Client: The target is a DUF4351 domain-containing protein from Oscillatoriales, possibly just one domain of it: MPFMTSFEIDGRLKSSRESVIAVLETRFGSVPDACQEQVNRLEDLTLLQQLLKQAVTVASIAAFEEILADI

The starting nanobody, numbered sequentially along its chain, is: QVQLQESGGGLVQAGDSLRLSCAASGRIISIILMGWFRQAPGKEREFVAASDDTTDYADSVKGRFTISRNNAKNTVYLQMNSLKPEDTAVYYCVALATYYDDDSGYDKIGLYWGQGTQVTVSS

Predicted starting complex, target first:
Amino acid sequence: MPFMTSFEIDGRLKSSRESVIAVLETRFGSVPDACQEQVNRLEDLTLLQQLLKQAVTVASIAAFEEILADI
Amino acid sequence: QVQLQESGGGLVQAGDSLRLSCAASGRIISIILMGWFRQAPGKEREFVAASDDTTDYADSVKGRFTISRNNAKNTVYLQMNSLKPEDTAVYYCVALATYYDDDSGYDKIGLYWGQGTQVTVSS
Repeated sequence: MPFMTSFEIDGRLKSSRESVIAVLETRFGSVPDACQEQVNRLEDLTLLQQLLKQAVTVASIAAFEEILADI
Repeated sequence: QVQLQESGGGLVQAGDSLRLSCAASGRIISIILMGWFRQAPGKEREFVAASDDTTDYADSVKGRFTISRNNAKNTVYLQMNSLKPEDTAVYYCVALATYYDDDSGYDKIGLYWGQGTQVTVSS
């Protein structure tokens, strides 16, 4: 993997978190505050990319929250 | 940054097969996932199938629908067999793709939707 500066990593973290929440909002309407807070605390880009794929494919917001609980 | 164009919808009879196609174009660095959603009249848009490193299907279509990709063409297909009236919907292509954001100077990830293609299954 290419090396990134801390500024680049922070930018990708913010963008990835926003993308996860936006996908969930598009699919399910409002996203519970606790779910948003959990996503916004994540600092692992690989995990956020996996969660983004899961946000596209999960059957419900409850299913996504179960995935978050296992982290 | 990314445009999706669906094709292949139409009017068919119950039991028939239909194949949908969706091509992605534009300023694409990479495509993480492509897939299909559908929205029936009076219902919420629901997940149908997705393809990335694996394939994933909604329970209602498992065994009847098959998703596949042609990476050289940035194209996803949905083979729909044993169609039922309940499959009647507008089918939307989706893509989760990386693009370069001129404003931030970073690669970003976006979720893109097609305009939809109508599938109607009569009894």

Consultant: Every structure and binding outcome here is predicted, not measured.

Client: What does the first step, D53E with L111F, do?

Consultant: It is expected to enhance affinity, and this design becomes the template. In the binder's CDR2, D53 hardly reaches target K53, whereas the longer E53 forms a salt bridge with it. In CDR3, F111 keeps leucine's contact with target V23 and adds target V56. Extra reach could help at either position.

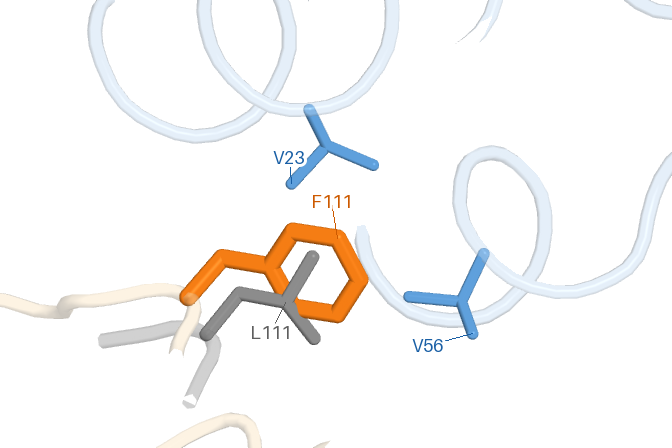
L111F beside target V23 and V56, with the old side chain gray, the new one orange and target residues blue. In every panel, a dashed line is a polar contact in that particular model; a bond that most other predictions lack is treated as absent in the text.

Client: What about L96I and F111Y in CDR3?

Consultant: The pair ranks worse, so the template stays. I96 meets target L52 and V56 just as leucine does, but Y111 loses target V56, and binder I109 leaves target L52. Tyrosine's hydroxyl may suit this nonpolar patch poorly, though the branching of I96 could also matter.

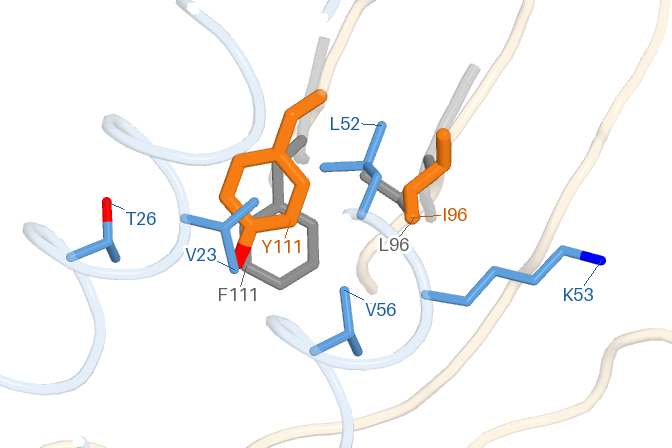
L96I and F111Y with target V23, T26, L52, K53 and V56.

Client: And A50D with K108T?

Consultant: Predicted binding is reduced. CDR2 position 50 only grazes target T57 as either residue, while in CDR3 the shorter T108 gives up most of lysine's contact with target S15. That loss, or an acid with no partner, may be the cost.

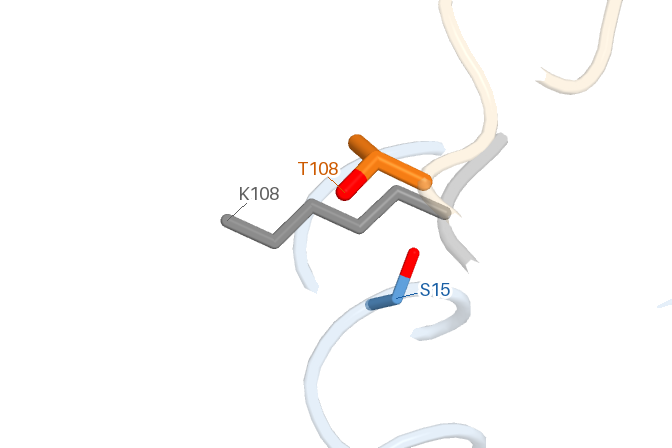
K108T next to target S15.

Client: How do L96F and I109L fare?

Consultant: They are predicted to impair binding. F96 keeps target L52 but trades V56 for Q49 and K53. L109 retains the backbone hydrogen bond to target S19 while moving from L52 to S16. The binder's I32 and L33 also leave target K53. Exchanging nonpolar partners for more polar ones plausibly hurts.

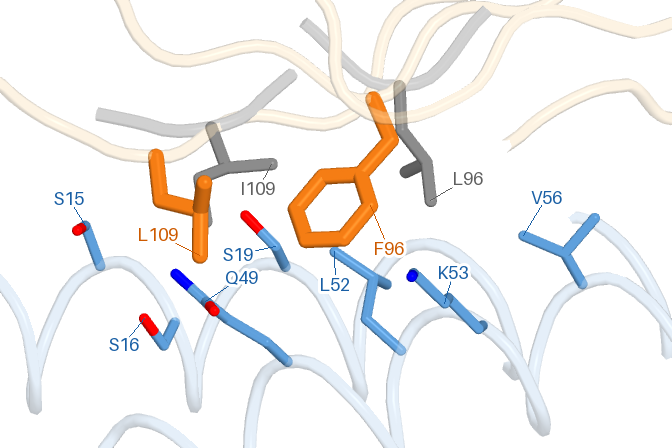
I109L and L96F among target S15, S16, S19, Q49, L52, K53 and V56.

Client: What happens with D52A and I109V?

Consultant: The design ranks far better and becomes the template. In CDR2, A52 gives up aspartate's salt bridge to target K53. V109 lies against target E18 and S19, without isoleucine's backbone hydrogen bond or its contact with target L52. The binder resettles, bringing its L96 onto target S19 and V23 and its framework F47 onto target V56. The smaller side chains may permit a better overall fit, though neither can be credited alone.

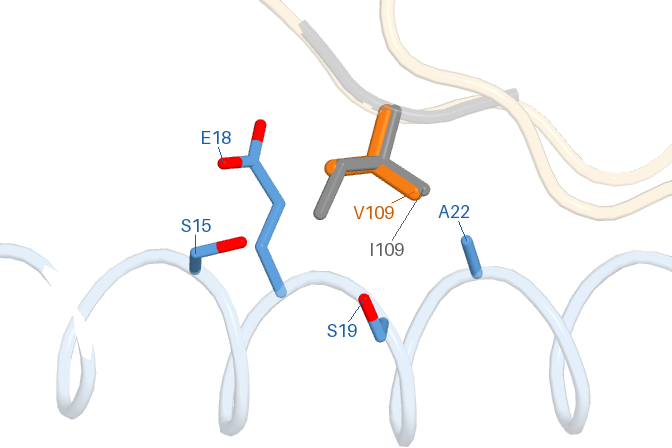
I109V with target S15, E18, S19 and A22, the old binder overlaid on the new pose.

Client: What do S30E and D102E bring?

Consultant: Predicted binding is essentially unchanged, and neither is kept. Position 30 in CDR1 and position 102 in CDR3 have no lasting contact with the target before or after, which probably explains it.

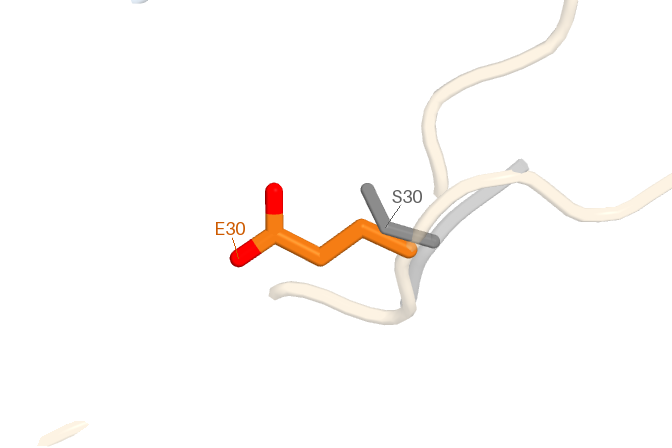
S30E, with no target residue near enough to draw.

Client: How about L33A with D56E?

Consultant: That is expected to reduce affinity sharply. In this template, the binder's CDR2 residue D56 makes the salt bridge to target K53; E56 lies against target T57 instead, and binder E53 takes over the bridge. In CDR1, A33 comes closer to target V56 than leucine does. As the binder moves, framework F37 and F47 both lose target V56, and that lost aromatic cover may outweigh the gains.

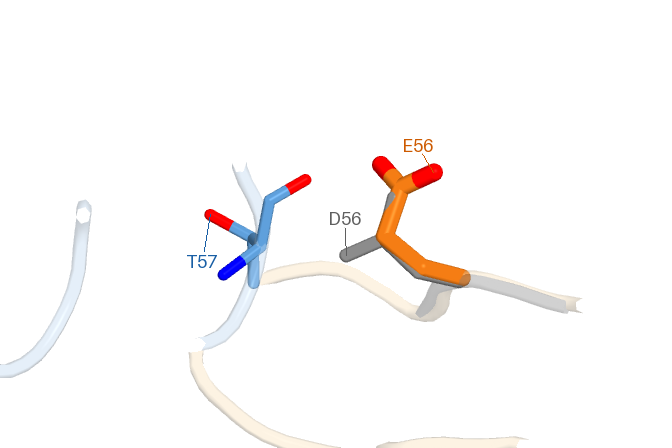
D56E near target T57, the old binder overlaid on the new pose.

Client: And E53N with V109I?

Consultant: This pair ranks far worse. The binder's E53 hydrogen-bonds to target Q49, whereas N53 bonds to target K53. I109 leaves target E18 and S19 for L52, and binder L96 slides off target S19 and V23. This resembles the earlier isoleucine arrangement, suggesting that the extra carbon favors a poorer seating, although N53 may contribute.

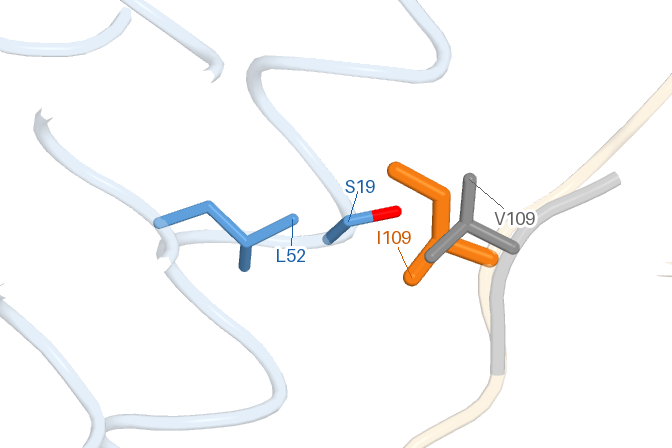
V109I with target S19 and L52, the old binder superposed on the new pose.

Client: What comes of L96F and F111W?

Consultant: Predicted binding is greatly reduced. The template's F111 rests against target V23, T26 and R27, with a backbone hydrogen bond to T26. Of those, W111 keeps only V23, adding V56, while F96 loses target V23. The binder shifts, perhaps because the larger rings crowd the same patch.

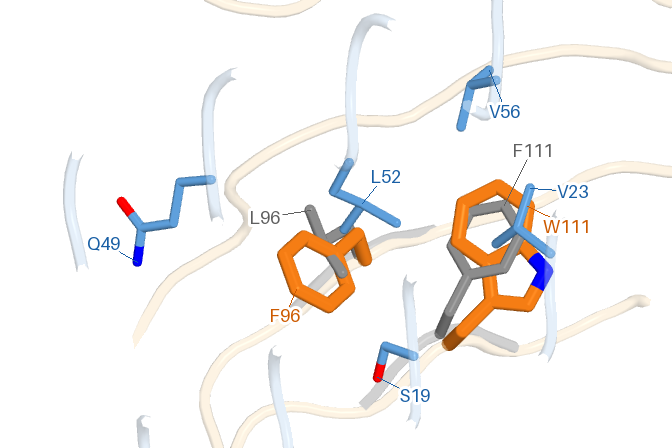
F111W and L96F with target S19, V23, Q49, L52 and V56, the old binder overlaid on the new pose.

Client: What about L96V and F111L?

Consultant: They are predicted to impair binding severely. V96 holds target V23 but no longer reaches S19 or L52. L111 keeps target R27 and finds V56, but loses V23 and T26, hydrogen bond included. These side chains may be too small to hold the binder in the template's position.

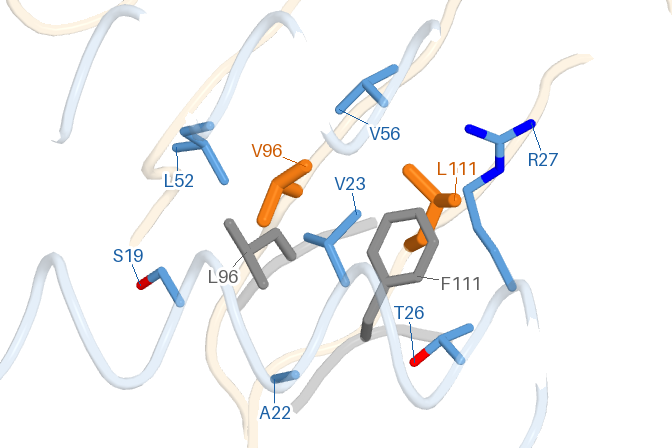
F111L and L96V with target S19, A22, V23, T26, R27, L52 and V56.

Client: How does S30E with Y106R do?

Consultant: Predicted binding is improved, making this the template. E30 remains away from the target. In CDR3, Y106 has no stable contact, while R106 comes near target K14, another positive charge, so the contacts do not explain the gain. The earlier neutral step with S30E hints that R106 matters more, without isolating it.

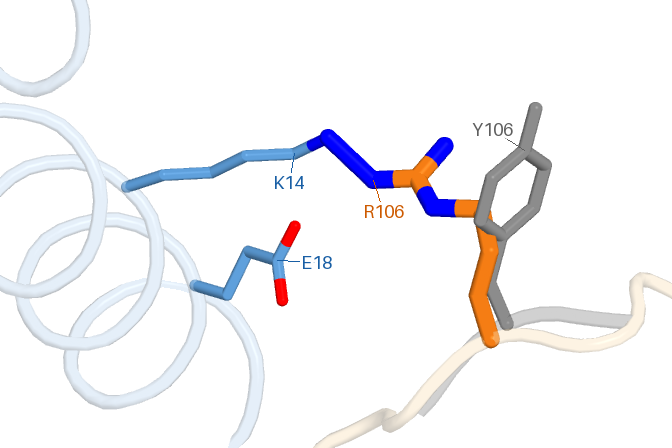
Y106R near target K14 and E18.

Client: What is the effect of I32L and L96H?

Consultant: The design ranks far worse. In CDR1, I32 only brushes target S19 and L52, whereas L32 meets Q49. H96 keeps target L52 but swaps S19 and V23 for Q49, and binder D56 loses contact with target K53 as the nanobody repositions. A polar ring is probably a poor replacement for leucine against V23.

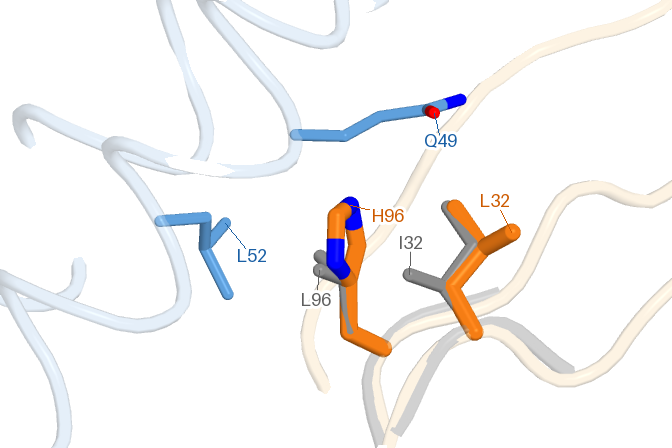
L96H and I32L with target Q49 and L52, the old binder overlaid on the new pose.

Client: And L96M with V109S?

Consultant: They are expected to reduce affinity markedly, and the binder docks differently. M96 contacts target L52 and K53, abandoning S19 and V23. S109 replaces valine's contact with target S19 by hydrogen bonds to S15 and S16. The new polar bonds apparently cannot make up for the lost fit.

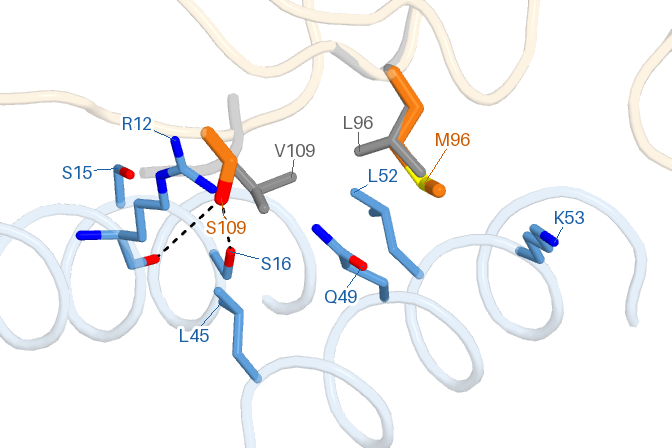
V109S and L96M with target R12, S15, S16, L45, Q49, L52 and K53, the old binder superposed on the new pose.

Client: What about V109T and F111L?

Consultant: Predicted binding is much reduced. T109, shaped like valine, still touches target S19. L111 adds target V56 but loses phenylalanine's contact with A22 and the backbone hydrogen bond to T26. With the binder displaced, its F47 leaves target V56 and its D56 leaves target K53. Losing the ring seems a likely cause, though threonine's polarity may count too.

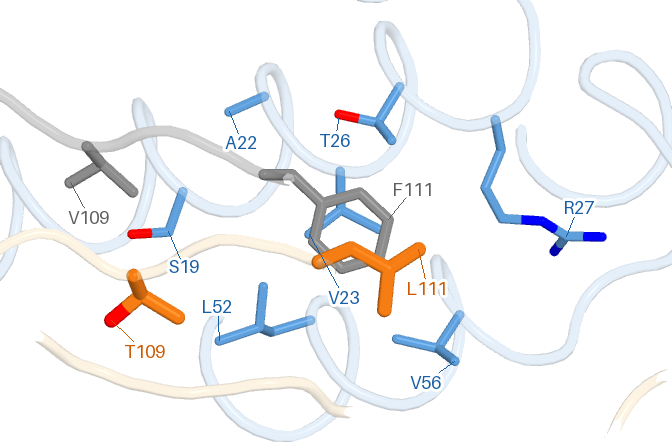
F111L and V109T with target S19, A22, V23, T26, R27, L52 and V56.

Client: How does D56T with F111L compare?

Consultant: It ranks far worse than the template. T56 loses the salt bridge to target K53 and finds no other partner. L111 drops target A22, V23 and the hydrogen bond to T26, and binder L96 leaves target S19 and V23. With each partner substitution, F111L accompanies a displaced binder, which suggests phenylalanine helps fix this seating.

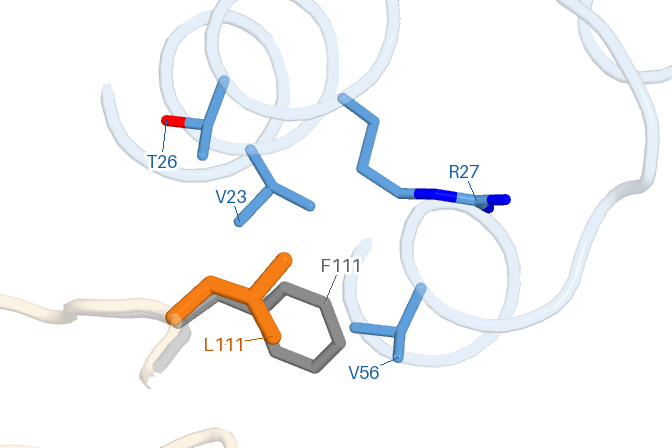
F111L with target V23, T26, R27 and V56, the old binder overlaid on the new pose.

Client: What do L96W and F111D do?

Consultant: They are predicted to impair binding heavily. No reliable bound arrangement emerges, so new contacts cannot be described. The original residues both cover target V23, and a bulky indole together with a charged carboxylate plausibly suits that surface badly.

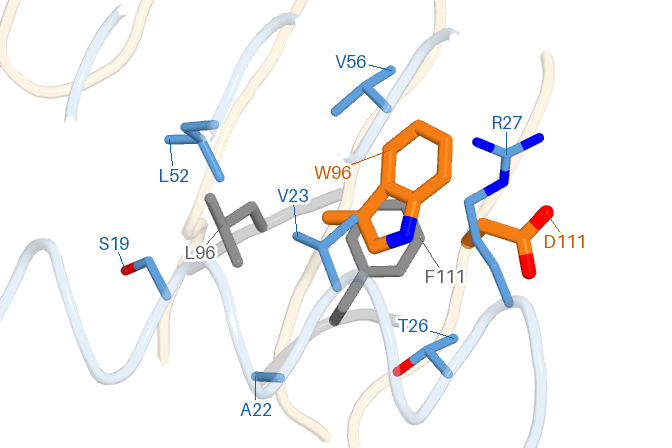
L96W and F111D with target S19, A22, V23, T26, R27, L52 and V56.

Client: And D56L with R106F?

Consultant: The design ranks about level, so the template stands. L56 stays against target K53 without the salt bridge, and F106 just skims target K14, removing the like-charge pairing. Either the effects cancel or neither charge is essential.

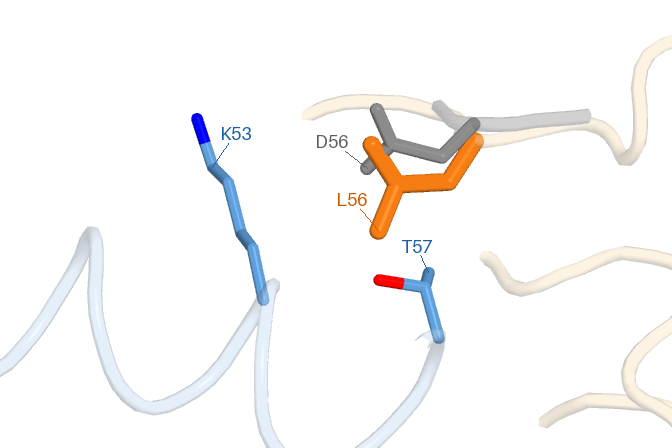
D56L beside target K53 and T57.

Client: What about D56Y and L96V?

Consultant: This step is expected to reduce affinity. Y56 touches target K53 with no salt bridge, and V96 keeps target S19 but loses V23 and L52. The binder's F111 also loses its hydrogen bond to target T26, and framework W113 leaves T26 and R27. Since D56L appears tolerated, the shorter residue at 96 is the likelier cause, though tyrosine's bulk could contribute.

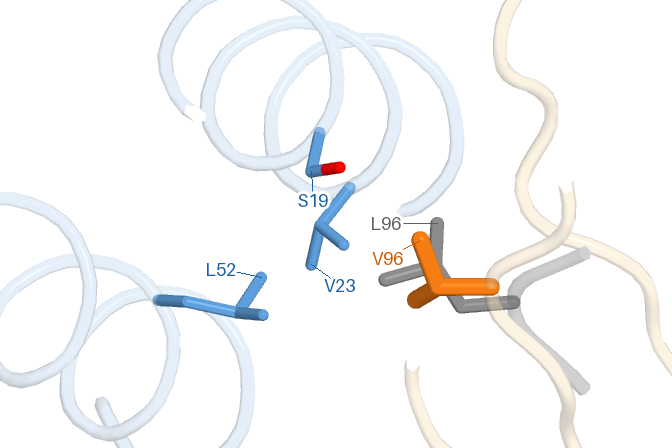
L96V with target S19, V23 and L52.

Client: How do I32R and D56E fare?

Consultant: Predicted binding is about the same, and neither is carried forward. R32 hydrogen-bonds to target S16 and leans on L52, where isoleucine makes only glancing contact, and E56 preserves the salt bridge to target K53. The added contacts bring no evident benefit. Glutamate fits at 56 here, which casts suspicion on L33A in their earlier pairing.

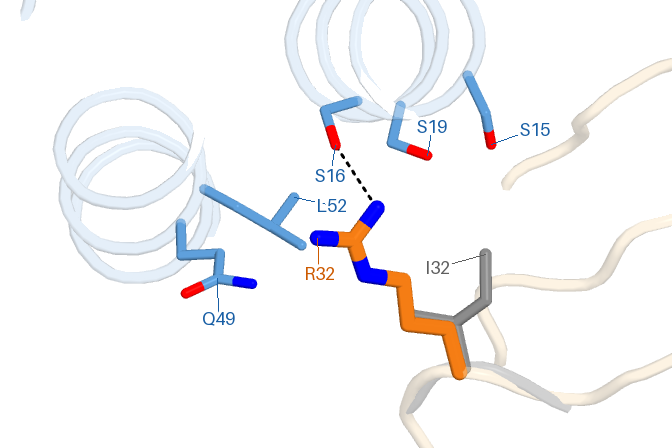
I32R with target S15, S16, S19, Q49 and L52.

Client: Which design is best overall?

Consultant: The one carrying S30E, D52A, D53E, Y106R, I109V and L111F. It ranks far better than the start, with a confidently predicted interface, and reads: QVQLQESGGGLVQAGDSLRLSCAASGRIIEIILMGWFRQAPGKEREFVAASAETTDYADSVKGRFTISRNNAKNTVYLQMNSLKPEDTAVYYCVALATYYDDDSGRDKVGFYWGQGTQVTVSS

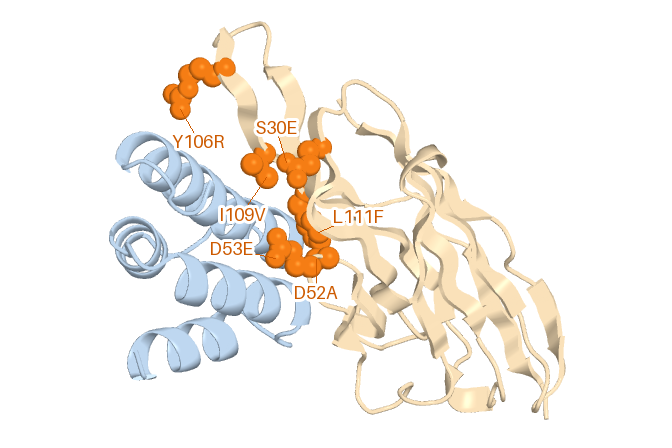
The whole final complex, target pale blue and binder pale orange, with side chains that differ from the start as orange spheres.

Client: So what does this target want from a binder?

Consultant: The predictions favor well-fitted hydrophobic cover for its helical surface around V23, L52 and V56. That means leucine at binder 96, spanning target S19, V23 and L52, and phenylalanine at 111, against target A22, V23, T26 and R27 with a backbone hydrogen bond to T26. The framework supplies further aromatics: F37 on target R27 and V56, F47 on V56 and T57, and W113 on T26 and R27. A compact valine at binder 109 suits target S19, in company with alanine at 52.

At binder 56, the predictions accept an acid paired with target K53, and apparently leucine too. Positions 30, 32, 102 and 106 look more permissive. They disfavor larger, smaller or more polar replacements at 96 and 111, and isoleucine or polar residues at 109, though all of these come in paired substitutions. Above all, avoid gaining a salt bridge or hydrogen bond at the cost of pulling L96 and F111 out of place.